# Designing a minibinder against a bacterial Hcy-binding domain

The target, a bacterial Hcy-binding domain-containing protein or one domain of it: MNSNFRDLLKTKEPIIFDGAMGTSLQSAGLPLGTAPEEWNLSHPERVRRVHISYVETGVDVIETNTFGANRVKLEKYKLGRMIDEINRKGVQIARQASSSCLVGASVGPLGVLIEPRGDFSQDEAFLAFKEQIEAL

The starting 92-residue minibinder: QFPDVELALVVEEDDDGTPVLKLEVRVGGKEFSVEFPFVSDFFNVVILYDDDDPNDFVLVVKDGDSVVAFVFDGDDDDDVEVRVLDFRVVFR

The two are predicted to dock like this:
Amino acid sequence: MNSNFRDLLKTKEPIIFDGAMGTSLQSAGLPLGTAPEEWNLSHPERVRRVHISYVETGVDVIETNTFGANRVKLEKYKLGRMIDEINRKGVQIARQASSSCLVGASVGPLGVLIEPRGDFSQDEAFLAFKEQIEAL
Amino acid sequence: QFPDVELALVVEEDDDGTPVLKLEVRVGGKEFSVEFPFVSDFFNVVILYDDDDPNDFVLVVKDGDSVVAFVFDGDDDDDVEVRVLDFRVVFR
């Protein structure tokens, strides 16, 4: 599946990525104040439909619905216990939406400042991302 | 299997108080960092990897209109290829 990404990088320009997942989910009914990534669990069929709509436009890469699926952001939604499942399902849903597109695992920032201005050290940031990345 | 890589995608303030996006990567006992201007609300890293060969992966850093790819070959850390990608985003 992703084993062909090096060949694509050598042979195709431009490489076409899908658009914003959060905006697409809002158009599909995501309530304000709901983590988009929670829909990997509660409404996987809606997430899949968004992926499929991008696949149908001919993109080369679709990104998983996991942008904010780190502990720092998910705890604000009381979803900290679901980090592994949210990320794993995000990848599964994207892979199920297409056999031909490359699937890219999306990782976004924690949403907090790092030292010296914020509460998080560099090591704490690495640990938070490691938790998400190991689930992917 | 996911690649044996540690990364952090953080926002820091520089000495002038200007926000800076920073990607820090640790792989194979080595580390590097890359700083980007804070330009877009949609900054992220997209990881392309192969379950069968977790030491081969690509980090695609997206920051607004700019896309930079870091291509990692598990056998040769000095052979990190950097590509500026011409990309399109499909809006609906």

The site combines exposed strand edges with hydrophobic side chains. At its centre, binder strand 4 pairs with the backbone of target Ala105 and Val107. On one flank, binder strand 1 lies against the target helix bearing Phe126, Phe129 and Ile133. On the other, the binder's C-terminal segment follows target Ile15 to Gly19. All structures and outcomes here are computed, so however reasonable they look, none is a measurement.

Each design makes substitutions in the best binder so far, called the reference, and is compared with it. Substitutions carry forward only when a design becomes the new reference.

## The central strands and their flanks

Asp50Tyr+Lys62Leu ranks far lower than the starting design. Binder Asp50 only grazes target Ser3, whereas Lys62 rests on target Phe17 and forms a salt bridge with target Glu63. Leucine could leave that carboxylate without a counter-charge, but the new complex cannot be modelled reliably, and either substitution may be responsible.

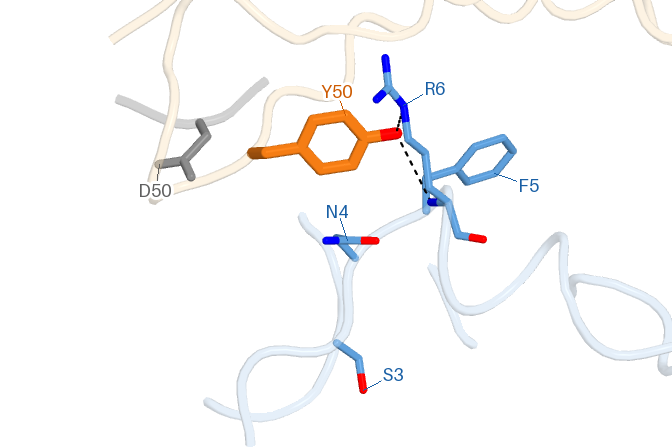
Asp50Tyr, with the old side chain in gray, the new one in orange, and target Ser3, Asn4, Phe5 and Arg6 in blue. Throughout, dashed lines are the polar contacts of just the one model drawn; the text counts only contacts that most of the models share.

Arg92Leu leaves predicted affinity about where it is. Leucine keeps arginine's contact with target Tyr54 and adds target Ser53. The charge at this end of the binder seems dispensable, and the extra packing brings no evident benefit.

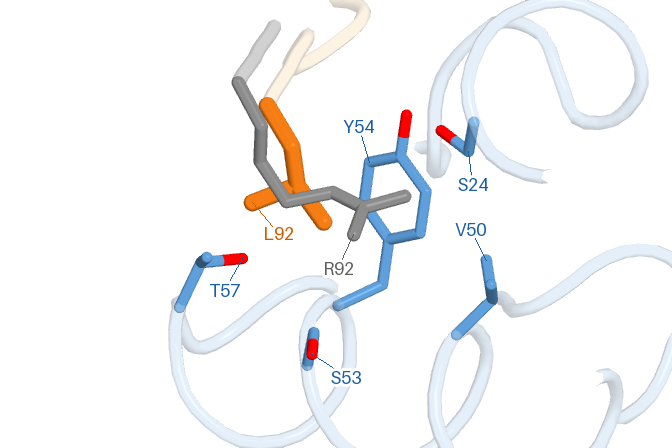
Arg92Leu beside target Ser53, Tyr54 and Thr57.

With Phe2Tyr+Glu6Arg, predicted affinity falls steeply. In the reference, binder Phe2 meets target Ile133, and binder Glu6 lies against target Phe126. One substitution adds a hydroxyl at a hydrophobic contact and the other reverses a charge, but there is no dependable structure to show which matters.

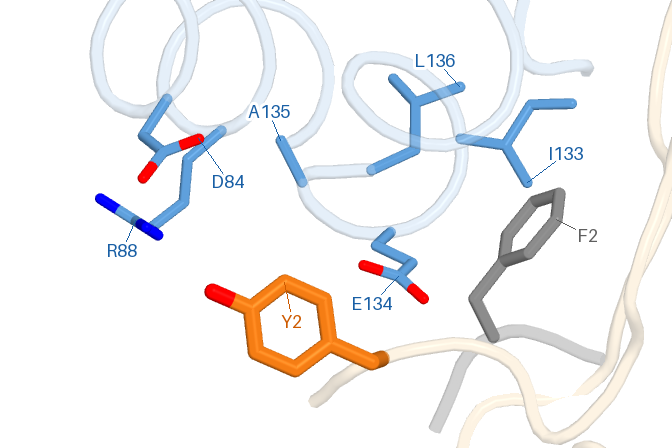
Phe2Tyr near target Ile133, Glu134, Ala135 and Leu136.

Phe2Tyr+Leu9Asn+Arg92Lys ranks much worse. Besides altering the binder's contacts with target Ile133 and Tyr54, it puts a polar amide where strand 1 leucine covers target Gly108, Pro109 and Phe129. Burying that amide could be costly, although the binder's placement is now uncertain and the effects cannot be separated.

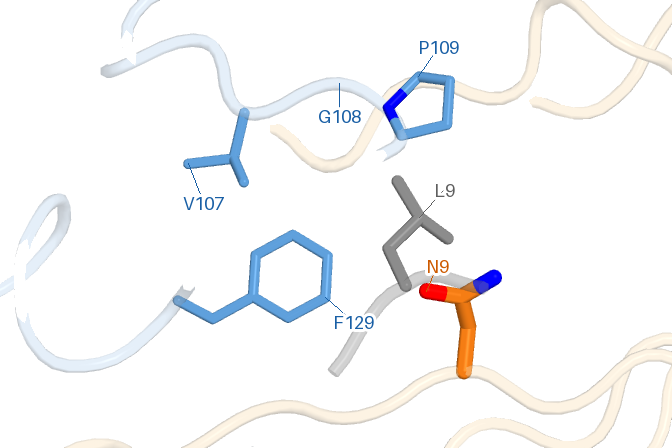
Leu9Asn with target Val107, Gly108, Pro109 and Phe129.

Glu12Asp+Leu48Thr is far less likely to bind, by the model, and yields no trustworthy complex. Binder Glu12 hardly reaches target Ile114, while Leu48, on strand 4, sits against target Phe5. The smaller, more polar threonine is the likelier culprit, since it would cover this hydrophobic surface poorly.

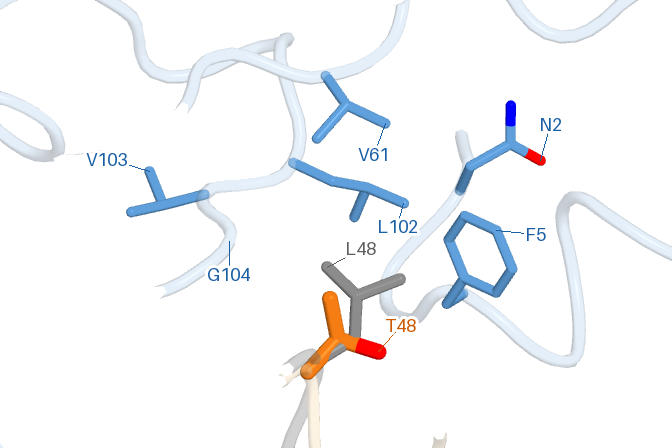
Leu48Thr among target Phe5, Val61, Leu102, Val103 and Gly104.

Glu24Asp is predicted to be harmless, with no real gain. The shorter acid on binder strand 2 still hydrogen-bonds to target Gln122 and touches target Phe126, so either length appears to serve.

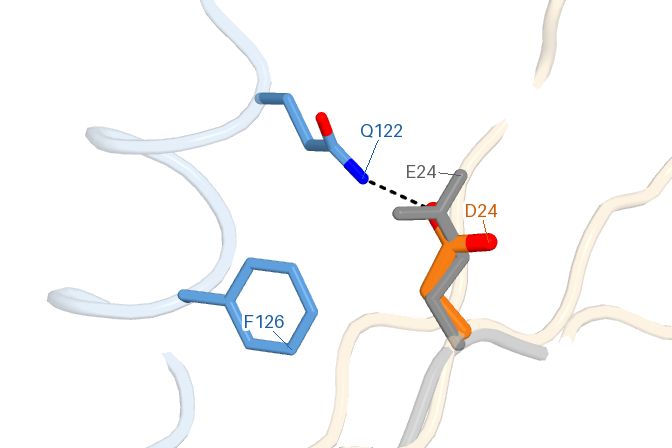
Glu24Asp beside target Gln122 and Phe126.

## The surface from target Phe5 to Pro109

Leu48Phe ranks higher and becomes the reference. Where leucine packs only against target Phe5, phenylalanine also reaches target Phe17, Val61, Val103 and Gly104. The larger ring probably fills a hydrophobic hollow that leucine leaves partly empty. Contacts shift elsewhere too, with binder Phe43 replacing Leu9 against target Pro109, but this lone substitution accounts for the gain.

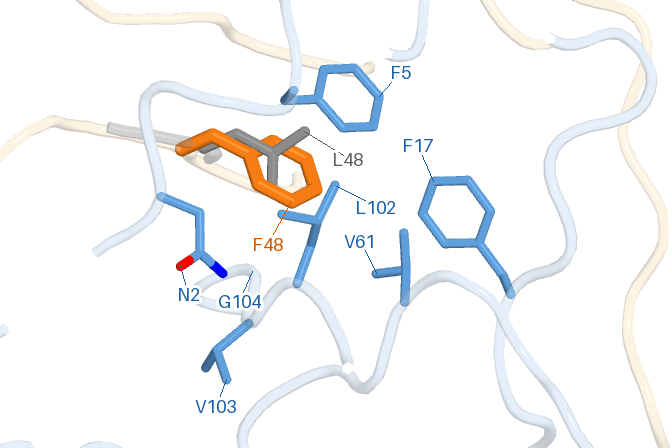
Leu48Phe among target Phe5, Phe17, Val61, Val103 and Gly104.

Phe43Val+Asn44Ser is predicted to be harmful. Valine only brushes target Pro109, on which the ring had rested. Serine stays against target Phe67 but loses asparagine's hydrogen bonds to target Glu63 and Ser106, presumably because it is too short. New contacts along binder strand 1 do not compensate.

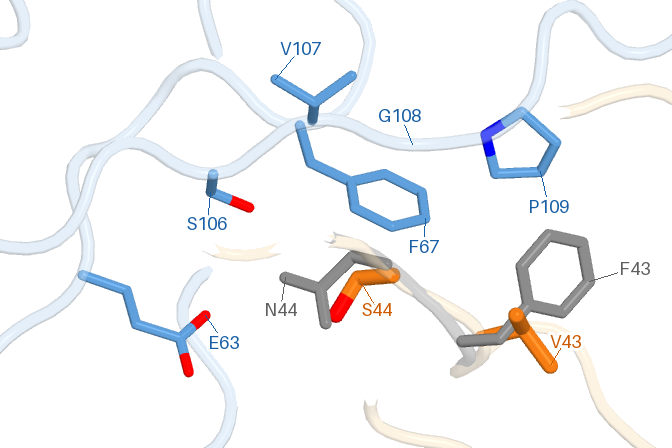
Phe43Val+Asn44Ser with target Glu63, Phe67, Ser106 and Pro109.

Predicted affinity falls with Leu9Lys. Lysine still touches target Phe129, but binder Ala8 loses that ring and binder Ile47 loses target Val107. A charged group in this nonpolar patch seems to disturb the neighbouring packing.

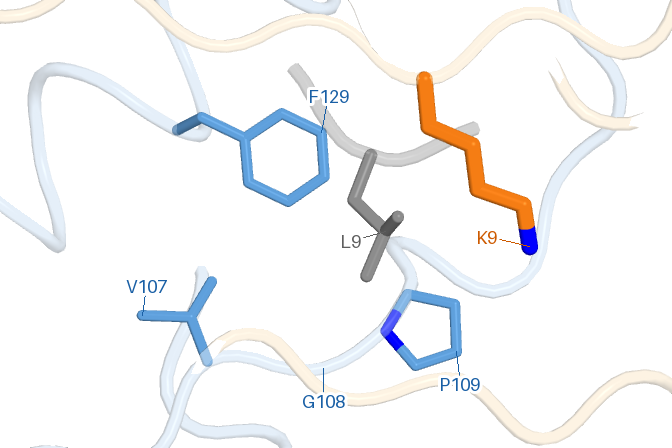
Leu9Lys near target Val107, Pro109 and Phe129.

Leu9Gln+Phe48Leu ranks lower. Glutamine preserves the contact with target Phe129, while the restored leucine merely skims the hollow and no longer reaches target Phe17. This agrees with the earlier benefit of phenylalanine, so the result says little about glutamine itself.

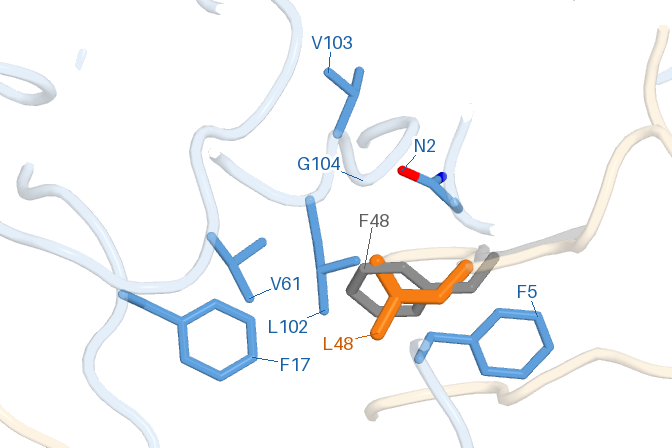
Phe48Leu among target Phe5, Phe17, Val61 and Val103.

Arg26Tyr+Val45Trp+Leu85Phe ranks far worse. In the reference, binder Arg26 lies on target Phe126, Val45 pairs with the backbone of target Val107, and Leu85 meets target Leu9. Bulky aromatics may crowd these sites, particularly tryptophan within the paired strand, but no reliable structure emerges to confirm it.

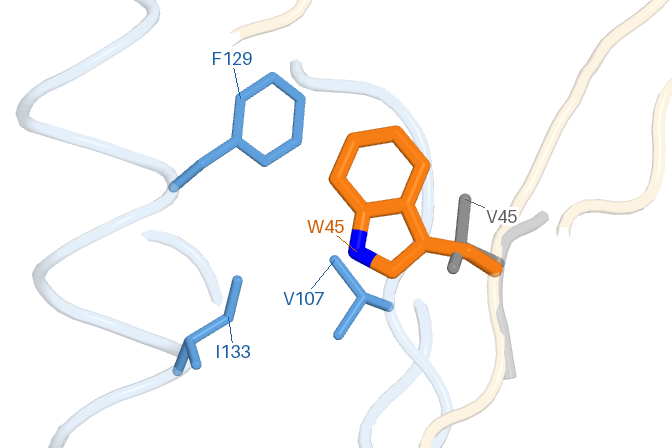
Val45Trp with target Val107, Phe129 and Ile133.

Glu13Phe+Phe48Tyr+Val60Met is predicted to be very harmful, and the binder finds no well-defined position. The design removes a salt bridge to target Arg117, adds a hydroxyl to the ring in the hydrophobic hollow, and lengthens a side chain that already touches target Phe5. Any of these could contribute.

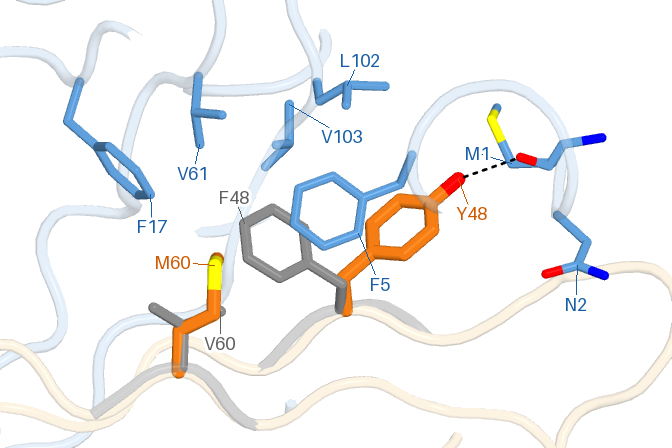
Phe48Tyr+Val60Met near target Phe5, Phe17, Val61 and Val103.

## The strand edge at target Ile15 and the surrounding contacts

Predicted affinity rises with Phe43Ala+Val90Arg, making this design the reference. Alanine largely gives up target Pro109, while binder Leu9 regains it and forms a backbone hydrogen bond with target Leu110. At binder position 90, backbone pairing moves from target Phe17 and Gly19 to target Ile15 and Phe17, and arginine lies against target Pro14.

The binder's terminal strand has therefore changed register, meaning that it has slid along its partner. Either rearrangement could explain the gain, and no salt bridge from the new arginine appears.

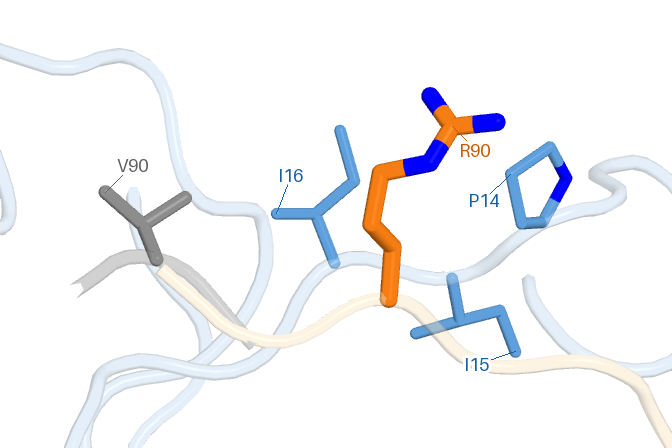
Val90Arg beside target Pro14, Ile15 and Ile16, with the old binder overlaid on the new pose.

Val58Ile+Phe91Asn ranks about level with the reference. Isoleucine keeps target Phe5 and Arg6 and extends to target Leu9, while asparagine loses the ring's contact with target Phe17. Backbone pairing also shifts near the binder's tail, so gains and losses may cancel.

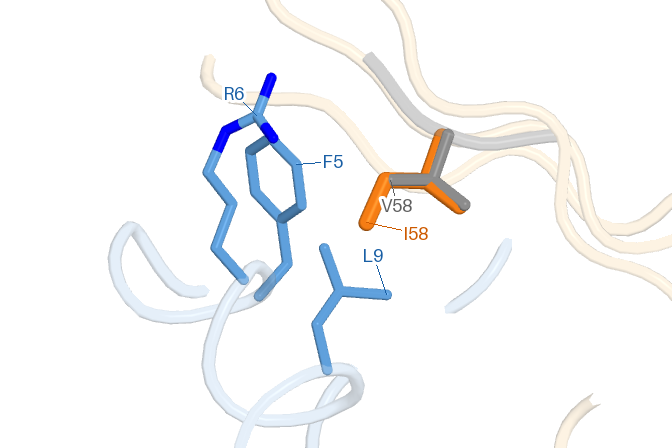
Val58Ile with target Phe5, Arg6 and Leu9.

Glu12Asp+Phe91Leu makes little difference to predicted affinity. Aspartate gains a salt bridge to target Arg117, and leucine maintains the packing against target Phe17. The tolerance of aspartate here strengthens the suspicion that threonine was the problem in Glu12Asp+Leu48Thr.

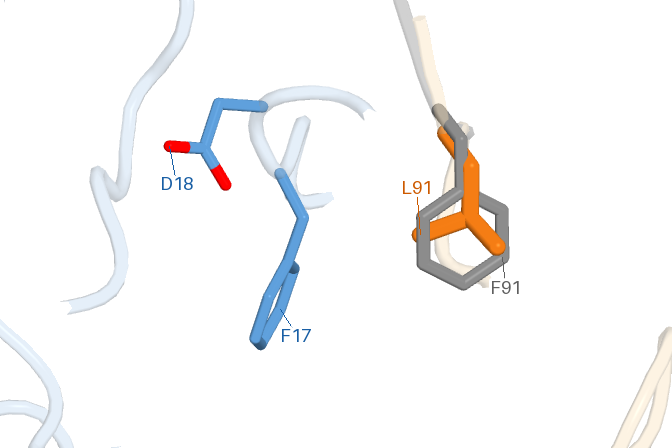
Phe91Leu beside target Phe17 and Asp18.

By the model, Leu7Ile+Leu9His+Arg88Met is much less likely to bind. Isoleucine retains target Ile133 but loses target Phe129. Histidine touches that ring, yet lacks leucine's contacts with target Gly108 and Pro109 and its backbone bond to target Leu110. Methionine preserves the contacts with target Pro14 and Ile15, which points to binder strand 1 as the probable source of the loss.

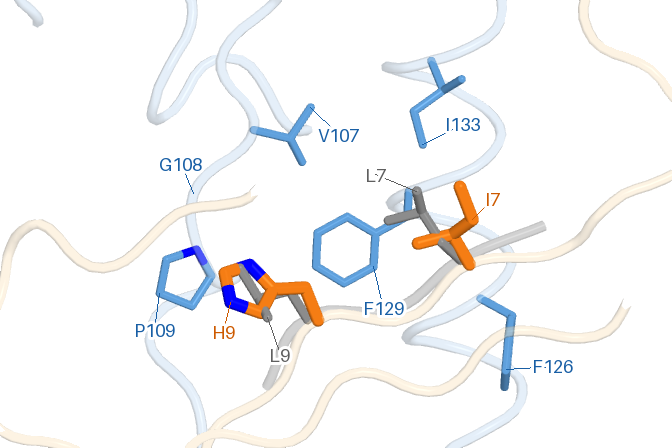
Leu7Ile+Leu9His with target Gly108, Pro109, Phe129 and Ile133.

Tyr49Arg+Arg88Pro+Arg92Gln ranks better and takes over as the reference. The hydrogen bond from binder position 49 moves from the backbone of target Leu136 to that of target Ile133. Proline keeps the packing against target Pro14 and the backbone bond to target Ile15, and may stiffen the binder loop. Glutamine stays paired with target Phe17 and nestles among target Ile16, Tyr54, Thr57 and Val59, while binder Phe87 gains contact with target Phe17. A snugger tail is a plausible explanation, though no substitution is tested alone.

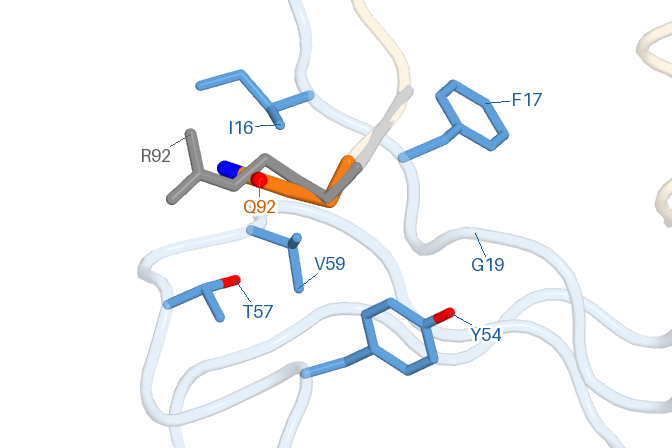
Arg92Gln among target Ile16, Phe17, Tyr54, Thr57 and Val59.

Glu12Asp+Asn44His leaves the ranking essentially unchanged. Aspartate packs against target Leu113 and Ile114 and hydrogen-bonds to the latter's backbone, where glutamate made only glancing contact. Histidine keeps asparagine's hydrogen bond to target Glu63 and its contact with target Phe67, but loses target Ser106. Since serine at this position lost both bonds in a lower-ranking design, the one to target Glu63 may matter more.

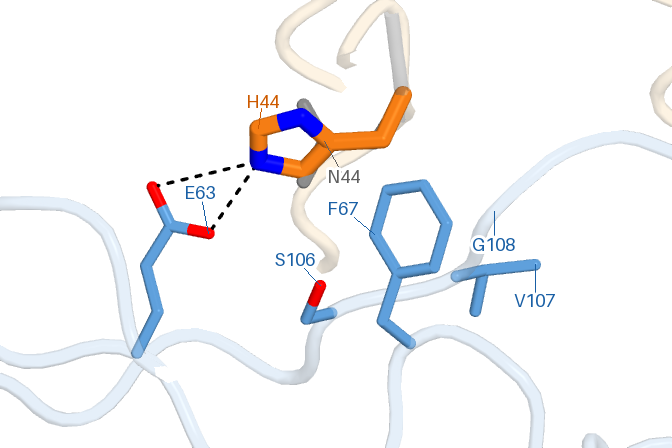
Asn44His beside target Glu63, Phe67 and Ser106.

## The interface as a whole

The best design carries Phe43Ala+Leu48Phe+Tyr49Arg+Arg88Pro+Val90Arg+Arg92Gln. It ranks far higher than the start, and its interface is predicted with confidence.

Its sequence: QFPDVELALVVEEDDDGTPVLKLEVRVGGKEFSVEFPFVSDFANVVIFRDDDDPNDFVLVVKDGDSVVAFVFDGDDDDDVEVRVLDFPVRFQ

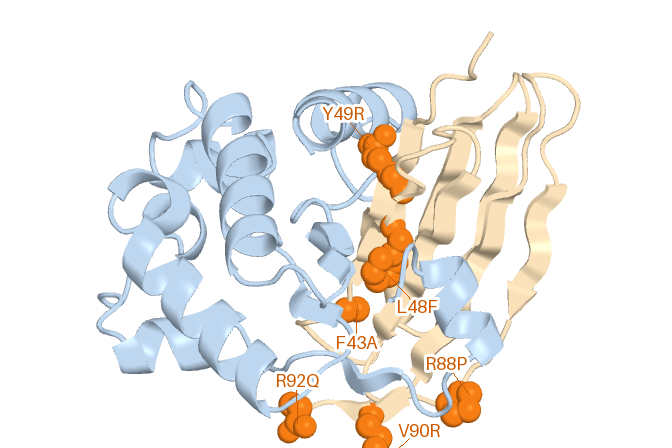
The final complex, with the target in pale blue, the binder in pale orange, and side chains that differ from the start as orange spheres.

The predictions favor a binder that pairs with the target's strand edges and covers the hydrophobic surfaces beside them. At the centre, binder Val45 and Ile47 supply the backbone pairing, and position 44 appears to want a polar side chain long enough to reach target Glu63. The clearest preference is phenylalanine at binder position 48, in the hollow lined by target Phe5, Phe17, Val61 and Val103.

On the helical flank, the predictions favor keeping binder Leu7, Ala8 and Leu9. Every design with a polar or charged residue at binder position 9 ranks lower, although only lysine is tested alone. On the opposite flank, binder Pro88, Arg90 and Gln92 pair through their backbones with target Ile15 and Phe17, supported by hydrophobic packing from binder Phe87. Binder positions 12, 24 and 91 seem more forgiving, and added contacts do not by themselves raise predicted affinity.

The combined substitutions suggest, less firmly, what else to avoid: hydroxyl-bearing side chains at binder positions 2 and 48, great bulk at position 45, and removal of Lys62, the binder's charged partner for target Glu63.